Client: Which surface does my binder cover on this bacterial deoxynucleoside monophosphate kinase?

Target sequence: MKLHLFGIVGKAYVGKTTIGDHLTANFDYARVAFADPLKKMLITAGMCTHEECYGAKTERSRWLMQKVGTEIFRKQVDPLYWVNRCEDEICRIMGEEKKHVVVDDVRFPEEAKRIRDLGGVLIKVERIGYTDETAGTTHDSERFVDSIDCDYTIRAESGDVEKLIRCIEEIIGERP

Starting binder: NLLKEVLKLFRENPGEDDATVADKVKEEIEKHKDFDEETKEDVLALLLILLKMDGDELEELLEAFQ

Predicted structure:
Amino acid sequence: MKLHLFGIVGKAYVGKTTIGDHLTANFDYARVAFADPLKKMLITAGMCTHEECYGAKTERSRWLMQKVGTEIFRKQVDPLYWVNRCEDEICRIMGEEKKHVVVDDVRFPEEAKRIRDLGGVLIKVERIGYTDETAGTTHDSERFVDSIDCDYTIRAESGDVEKLIRCIEEIIGERP
Amino acid sequence: NLLKEVLKLFRENPGEDDATVADKVKEEIEKHKDFDEETKEDVLALLLILLKMDGDELEELLEAFQ
């Protein structure tokens, strides 16, 4: 059996968590995020709490993630810093734990490229009817989502958990 | 909190060269045996960058930790 690497591409609240939860609970996937090394570093240094990183984010915690993650590391150290750290974890999990991996926060072209270079597959998730409420948004983390070419697209109405699950299971079945 | 420990080292050692302060920061990080090695490397990298930051930019960042 070949281990799968999936990257989930989509804007906030389109159902990425639902897909990730299903894969981890029912197909023994490990869930990984490009943002995990940054969050872990901030928590370890005492700059943010676990809740501020993984739960209810505040204006302060969002500012710190942008300042440290982008303005310091990506711009001053290496534009691929977090991409490289995430790749190391993906490779460790697939090589040592022998698990499929789902990366649930693909937002940038360089992240998408790394998933493909590792032999992974990109899956775009879109919510039907979302466009009217997002007209004119300027959120940096979501600016590139529409421009990322994906191998599959899942479209579902808000709350249609069964369609999300059916679609991801069909994709798994197409990839022996 | 590790950041506060490092800032205390900075304040207690005014005028020391960067290499000496970096060694002390590394020693402080190594006291935390429960951190994984990759995260220790990330934290060290951050703290060394902070040591070289312009004072106004560093002060802004430190106020966000309050």

Consultant: A mostly helical patch, where the target's Met41, Met47, Val68, Ile72 and Phe73 form a greasy center bordered by Lys40, Arg60, Lys67 and Arg85. Nothing here has been made or assayed; structures and binding outcomes alike are computed.

Client: The binder's Asp42 touches the target's Met41, hydrogen-bonds to Tyr81 and salt-bridges Arg85, while Phe65 rests on the target's Met47 and Leu64. Is binding preserved in D42W/F65D?

Consultant: No, predicted binding is greatly reduced, and no reliable arrangement emerges. Losing a charge pair and putting a carboxylate against greasy residues could each be responsible.

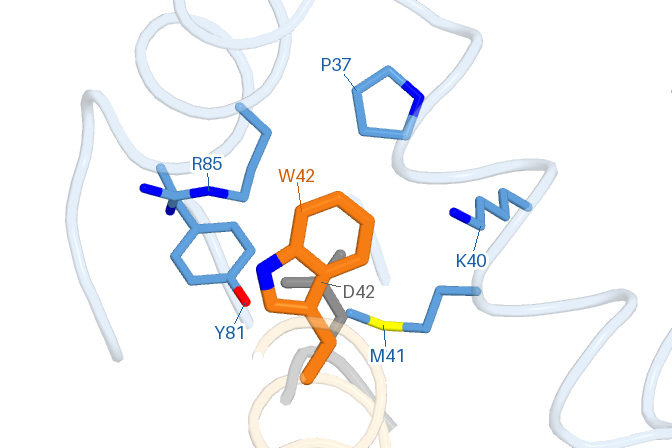
D42W near the target's Met41, Tyr81 and Arg85, with the old side chain gray, the new one orange and target residues blue. Dashes in these pictures mark polar contacts in a single prediction; the description keeps to bonds found in a majority of the models.

Client: Leu3 makes a backbone hydrogen bond with the target's Ala45, and Asp36 pairs with its Lys40. Your verdict on L3D/D36R?

Consultant: A large predicted hindrance. Asp3 only grazes the target's Ala45, and the binder's first residues lose their hold. Arg36 pairs with the target's Glu89 but sits near Arg92, a like charge. The loosened N-terminus may matter as much as the charge reversal.

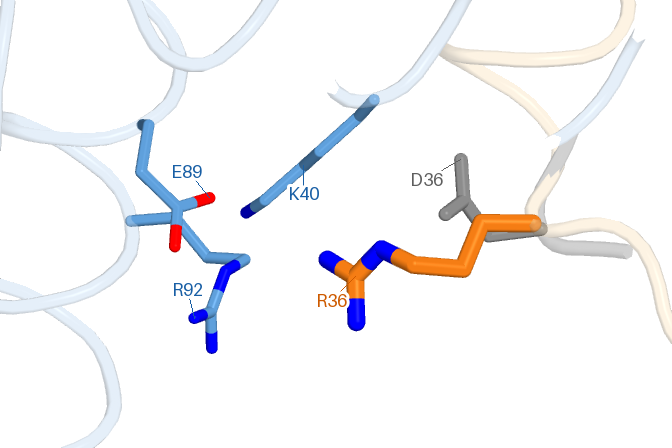
D36R with the target's Lys40, Glu89 and Arg92.

Client: Phe35 leans on the target's Thr44, and Leu46 nestles among its Met41, Met47, Val68 and Phe73. Can F35L/L46N out-bind the incumbent?

Consultant: No, it is predicted to fall far short. Leu35 still reaches the target's Thr44, but the binder shifts, and Asn46 keeps only Met41 while hydrogen-bonding to Tyr81. An amide probably suits that oily hollow poorly.

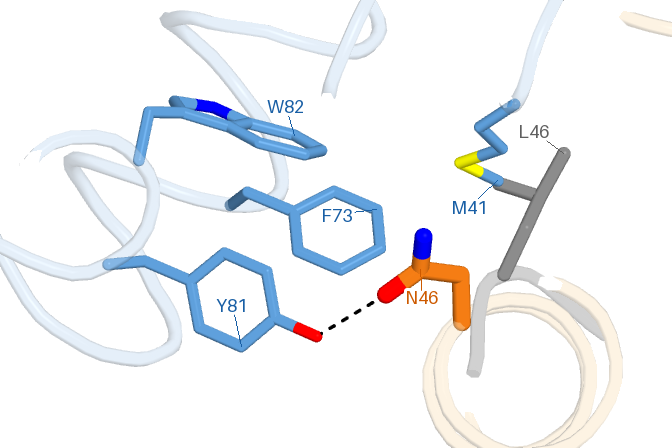
L46N with the target's Met41, Phe73 and Tyr81, the old binder overlaid on the new pose.

Client: Take Phe35, beside the target's Thr44, and Asp42, bound to its Tyr81 and Arg85. Is F35Y/D42Q a good idea or a bad one?

Consultant: Bad; predicted binding drops sharply, with no dependable placement. Glutamine cannot form a salt bridge, which may contribute, though the tyrosine could too.

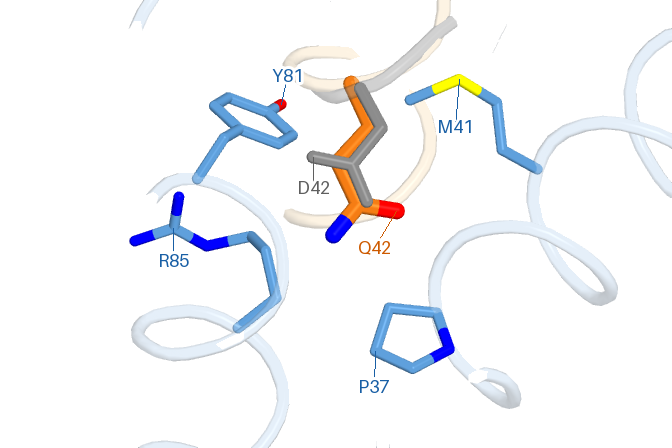
D42Q with the target's Met41, Tyr81 and Arg85.

Client: Leu46 fills the greasy center, and Glu60 lies against the target's Trp63. Does L46M/E60D strengthen or weaken the complex?

Consultant: It weakens the modelled complex. Met46 keeps leucine's partners, but the shorter Asp60 hardly reaches the target's Trp63, and the binder's Met53 leaves the target's Ile72. Thinner packing at the edge may explain it.

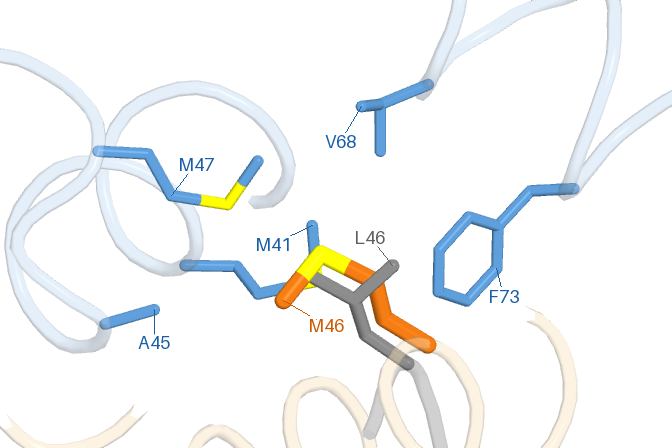
L46M with the target's Met41, Met47, Val68 and Phe73.

Client: Asp36 and Asp42 pair with the target's Lys40 and Arg85, respectively. If I introduce D36Q/D42E, does binding go down?

Consultant: Yes, steeply in the prediction, which finds no trustworthy fit. One acid is neutralized and the other lengthened, possibly disturbing both pairings together.

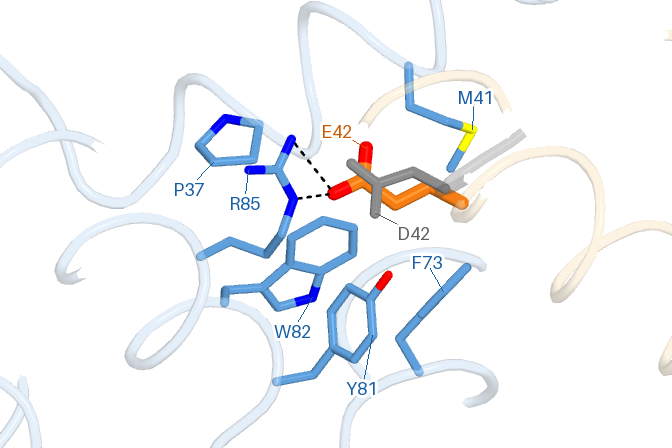
D42E with the target's Met41, Tyr81 and Arg85.

Client: Leu3 holds the target's Ala45 through its backbone, and Val43 touches the target's Met41 and Thr44. Is binding preserved in L3F/V43L?

Consultant: Preserved and improved, by prediction, so this becomes the incumbent. Phe3 keeps the backbone bond and adds packing against the target's Ala45 and Met47, while Leu43 meets Met41 and Ala45. The larger side chains probably bury more nonpolar surface, though their shares can't be separated.

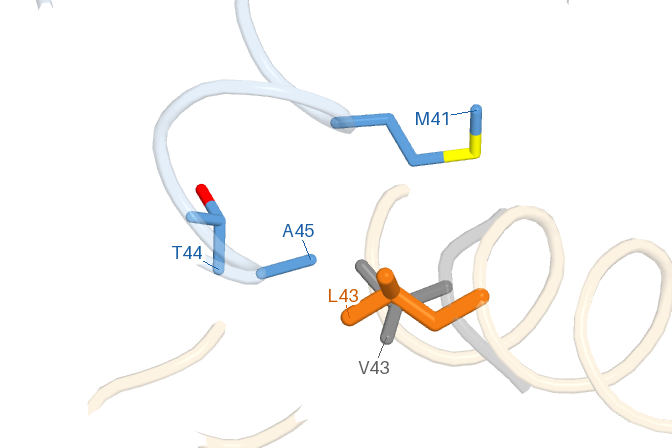
V43L with the target's Met41, Thr44 and Ala45.

Client: Phe35 touches the target's Thr44, and the binder's Ala45 touches the target's Phe73. Is F35L/A45Q a help, a hindrance or neither?

Consultant: A predicted hindrance. Leu35 and Gln45 keep the same partners, so the contacts don't explain the loss.

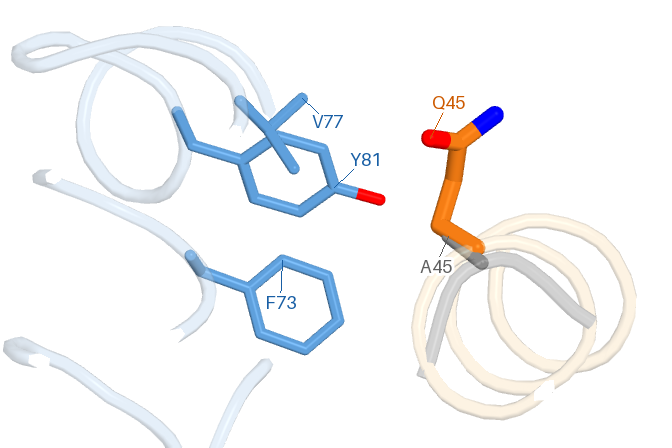
A45Q with the target's Phe73, Val77 and Tyr81.

Client: Leu46 now contacts the target's Met41, Val68, Ile72 and Phe73, and Phe65 its Gly46 and Met47. Can L46I/F65R out-bind the incumbent?

Consultant: No, it falls far short in the prediction, without a convincing bound position. Isoleucine branches close to the backbone and may fit badly, while arginine brings charge to a greasy spot.

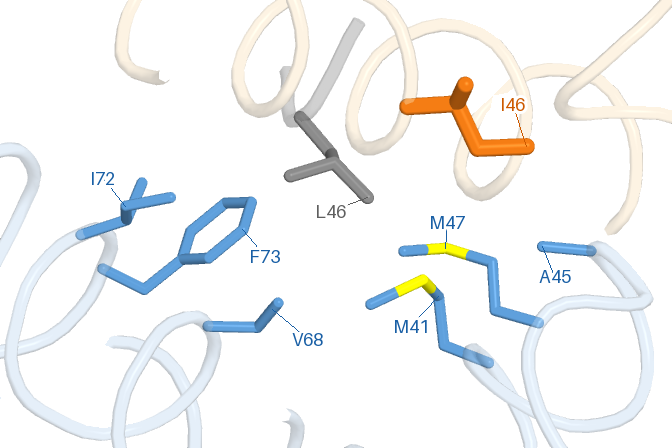
L46I with the target's Met41, Val68, Ile72 and Phe73.

Client: Leu46 sits in that same hollow. Ala64 touches the target's Trp63 and Leu64, with a backbone hydrogen bond to Arg60. Good idea or bad: L46F/A64M?

Consultant: Good; predicted affinity rises, and both swaps carry forward. Phe46 contacts the target's Met41, Met47, Val68 and Phe73, and Met64 lies along Arg60 and Trp63. Fuller packing at either site could account for the gain.

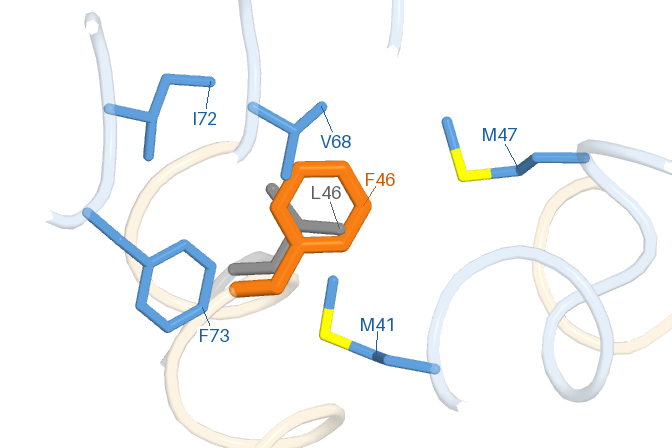
L46F with the target's Met41, Met47, Val68 and Phe73.

Client: Leu62 has no lasting target contact, and Phe65 rests on the target's Met47 and Leu64. Does L62V/F65V strengthen or weaken the complex?

Consultant: It strengthens the modelled complex and becomes the incumbent. Val65 keeps the target's Met47 and gains a backbone hydrogen bond to Arg60. A smaller nonpolar residue may let the binder's tail settle closer. Val62 still has no steady contact, but could act indirectly.

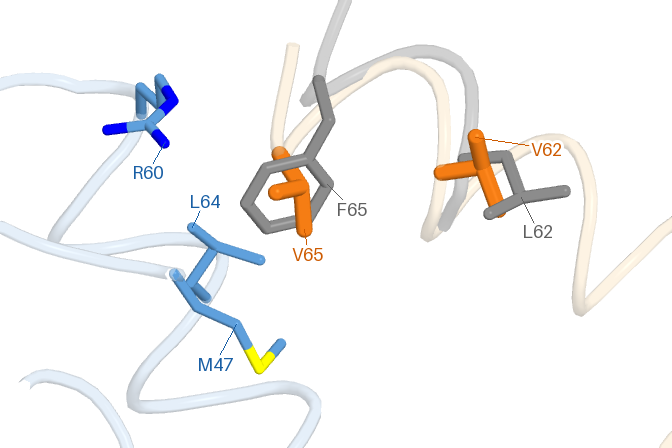
F65V and L62V with the target's Met47, Arg60 and Leu64.

Client: Leu2 touches the target's Ala45 and bonds to its backbone; Asp42 still engages the target's Met41, Tyr81 and Arg85. With L2I/D42E, does binding go down?

Consultant: No, predicted binding holds steady, and the incumbent stays. Ile2 behaves like leucine. Glu42 keeps the target's Met41 but trades Tyr81 and Arg85 for a salt bridge to Lys40, which the binder's Asp36 gives up. An acid here can apparently use either basic neighbor, so glutamate itself need not be costly.

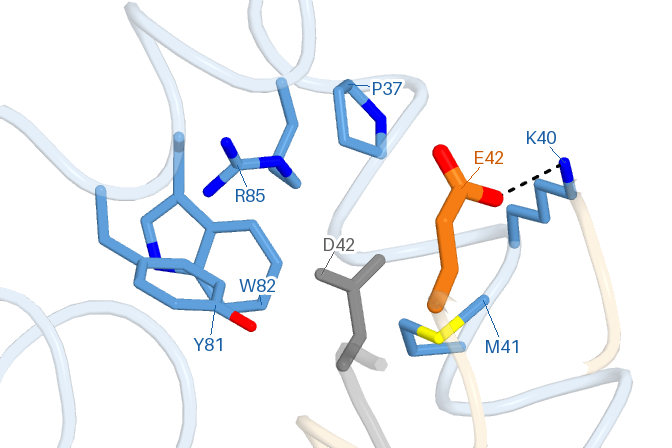
D42E with the target's Lys40, Met41, Tyr81 and Arg85.

Client: Ile49 contacts the target's Ile72, while Leu61 only brushes its Met47, Trp63, Leu64, Lys67 and Val68. Is binding preserved in I49Y/L61V?

Consultant: Yes, essentially preserved in the prediction, so neither swap is kept. Tyr49 reaches the target's Ile72 and Gln76, and Val61 meets Trp63. The binder's Phe46 loses the target's Ile72 and Met64 loses its backbone bond, perhaps offsetting those gains.

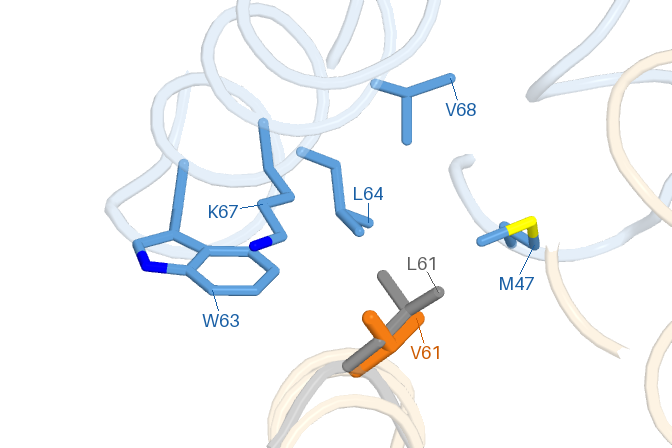
L61V with the target's Met47, Trp63, Leu64, Lys67 and Val68.

Client: Leu2 and Phe3 both bond to the backbone of the target's Ala45, and Phe3 covers its Met47. What's your verdict on L2I/F3E?

Consultant: A large predicted hindrance. Ile2 loses its backbone bond; Glu3 keeps its own but leaves the target's Met47 for Gly46. Since L2I was tolerated alongside D42E, the acid at position 3 is the likelier cause, echoing the Asp3 candidate.

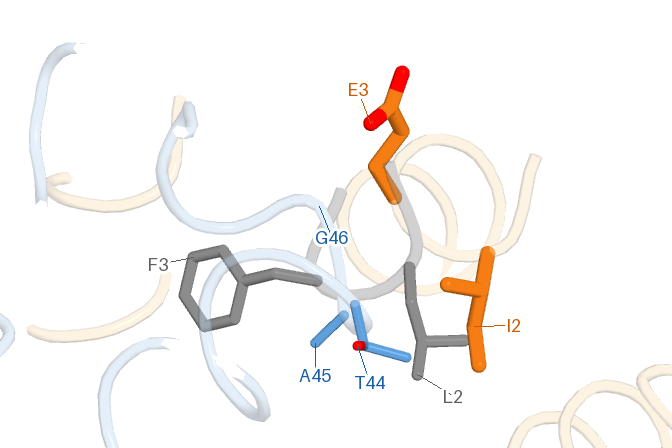
F3E and L2I with the target's Thr44, Ala45 and Gly46, the old binder overlaid on the new pose.

Client: The binder's Ala45 touches the target's Phe73, and Glu60 its Trp63. Can A45L/E60Q out-bind the incumbent?

Consultant: No, it is a predicted tie, and the incumbent stands. Leu45 extends to the target's Val77 and Tyr81, but Phe46 loses the target's Ile72, so packing may simply be redistributed. Gln60 keeps the target's Trp63, suggesting that reach matters more there than charge.

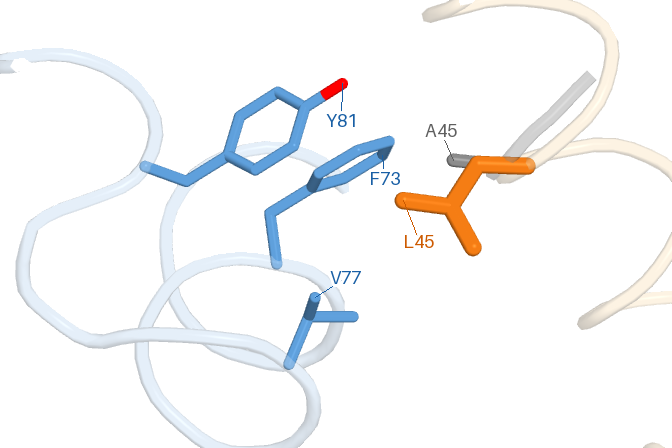
A45L with the target's Phe73, Val77 and Tyr81.

Client: Phe46 spans the target's Met41, Met47, Val68, Ile72 and Phe73, and Glu57 salt-bridges its Lys67. Is F46L/E57F a good idea or a bad one?

Consultant: Neither, really; predicted binding holds steady, and the incumbent remains. Leu46 keeps all of phenylalanine's partners. Phe57 gives up the salt bridge but lies against the target's Trp63, Lys67 and Ile72, which may compensate.

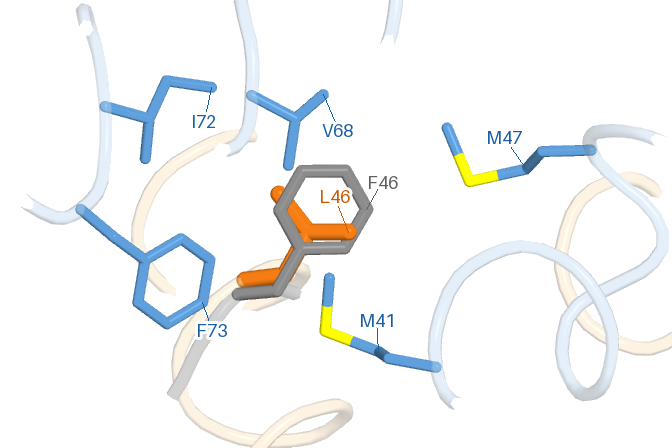
F46L with the target's Met41, Met47, Val68, Ile72 and Phe73.

Client: Which design comes out best overall?

Consultant: The one carrying L3F/V43L/L46F/L62V/A64M/F65V. It has a confidently modelled interface and is predicted to bind far better than the start.

Its sequence: NLFKEVLKLFRENPGEDDATVADKVKEEIEKHKDFDEETKEDLLAFLLILLKMDGDELEELVEMVQ

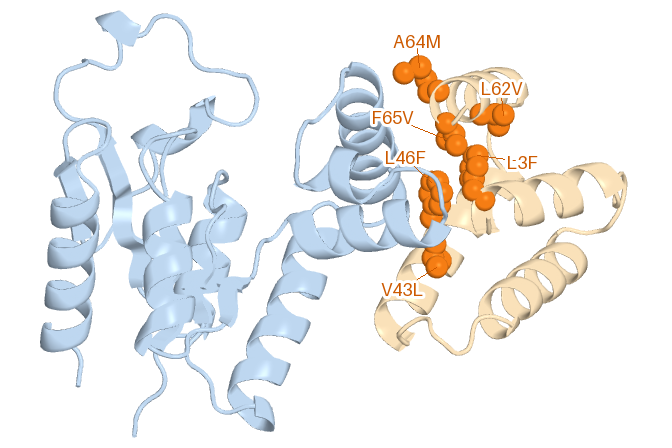
The final complex, with the target pale blue, the binder pale orange and side chains that differ from the start as orange spheres.

Client: So what does this target want from a binder?

Consultant: The predictions favor nonpolar packing in the center and acids at the rim, though paired swaps leave individual credit uncertain. Binder position 46 suits phenylalanine or leucine in the hollow around the target's Met41, Val68 and Phe73. Phe3 and Leu43 cover the target's Ala45 and neighboring methionines, helped by backbone bonds from the binder's N-terminus. At the other end, Met64 and a compact Val65 suit the target's Arg60, Trp63 and Met47. Position 42 favors an acid within reach of the target's Arg85 or Lys40, while positions 45, 49, 57 and 61 allow some variation.

The predictions argue against charge at 3 or 65, asparagine at 46, and removing the acid at 36 or 42. Every candidate replacing Phe35, or putting methionine or isoleucine at 46, also fared worse, although its partner swap may be responsible.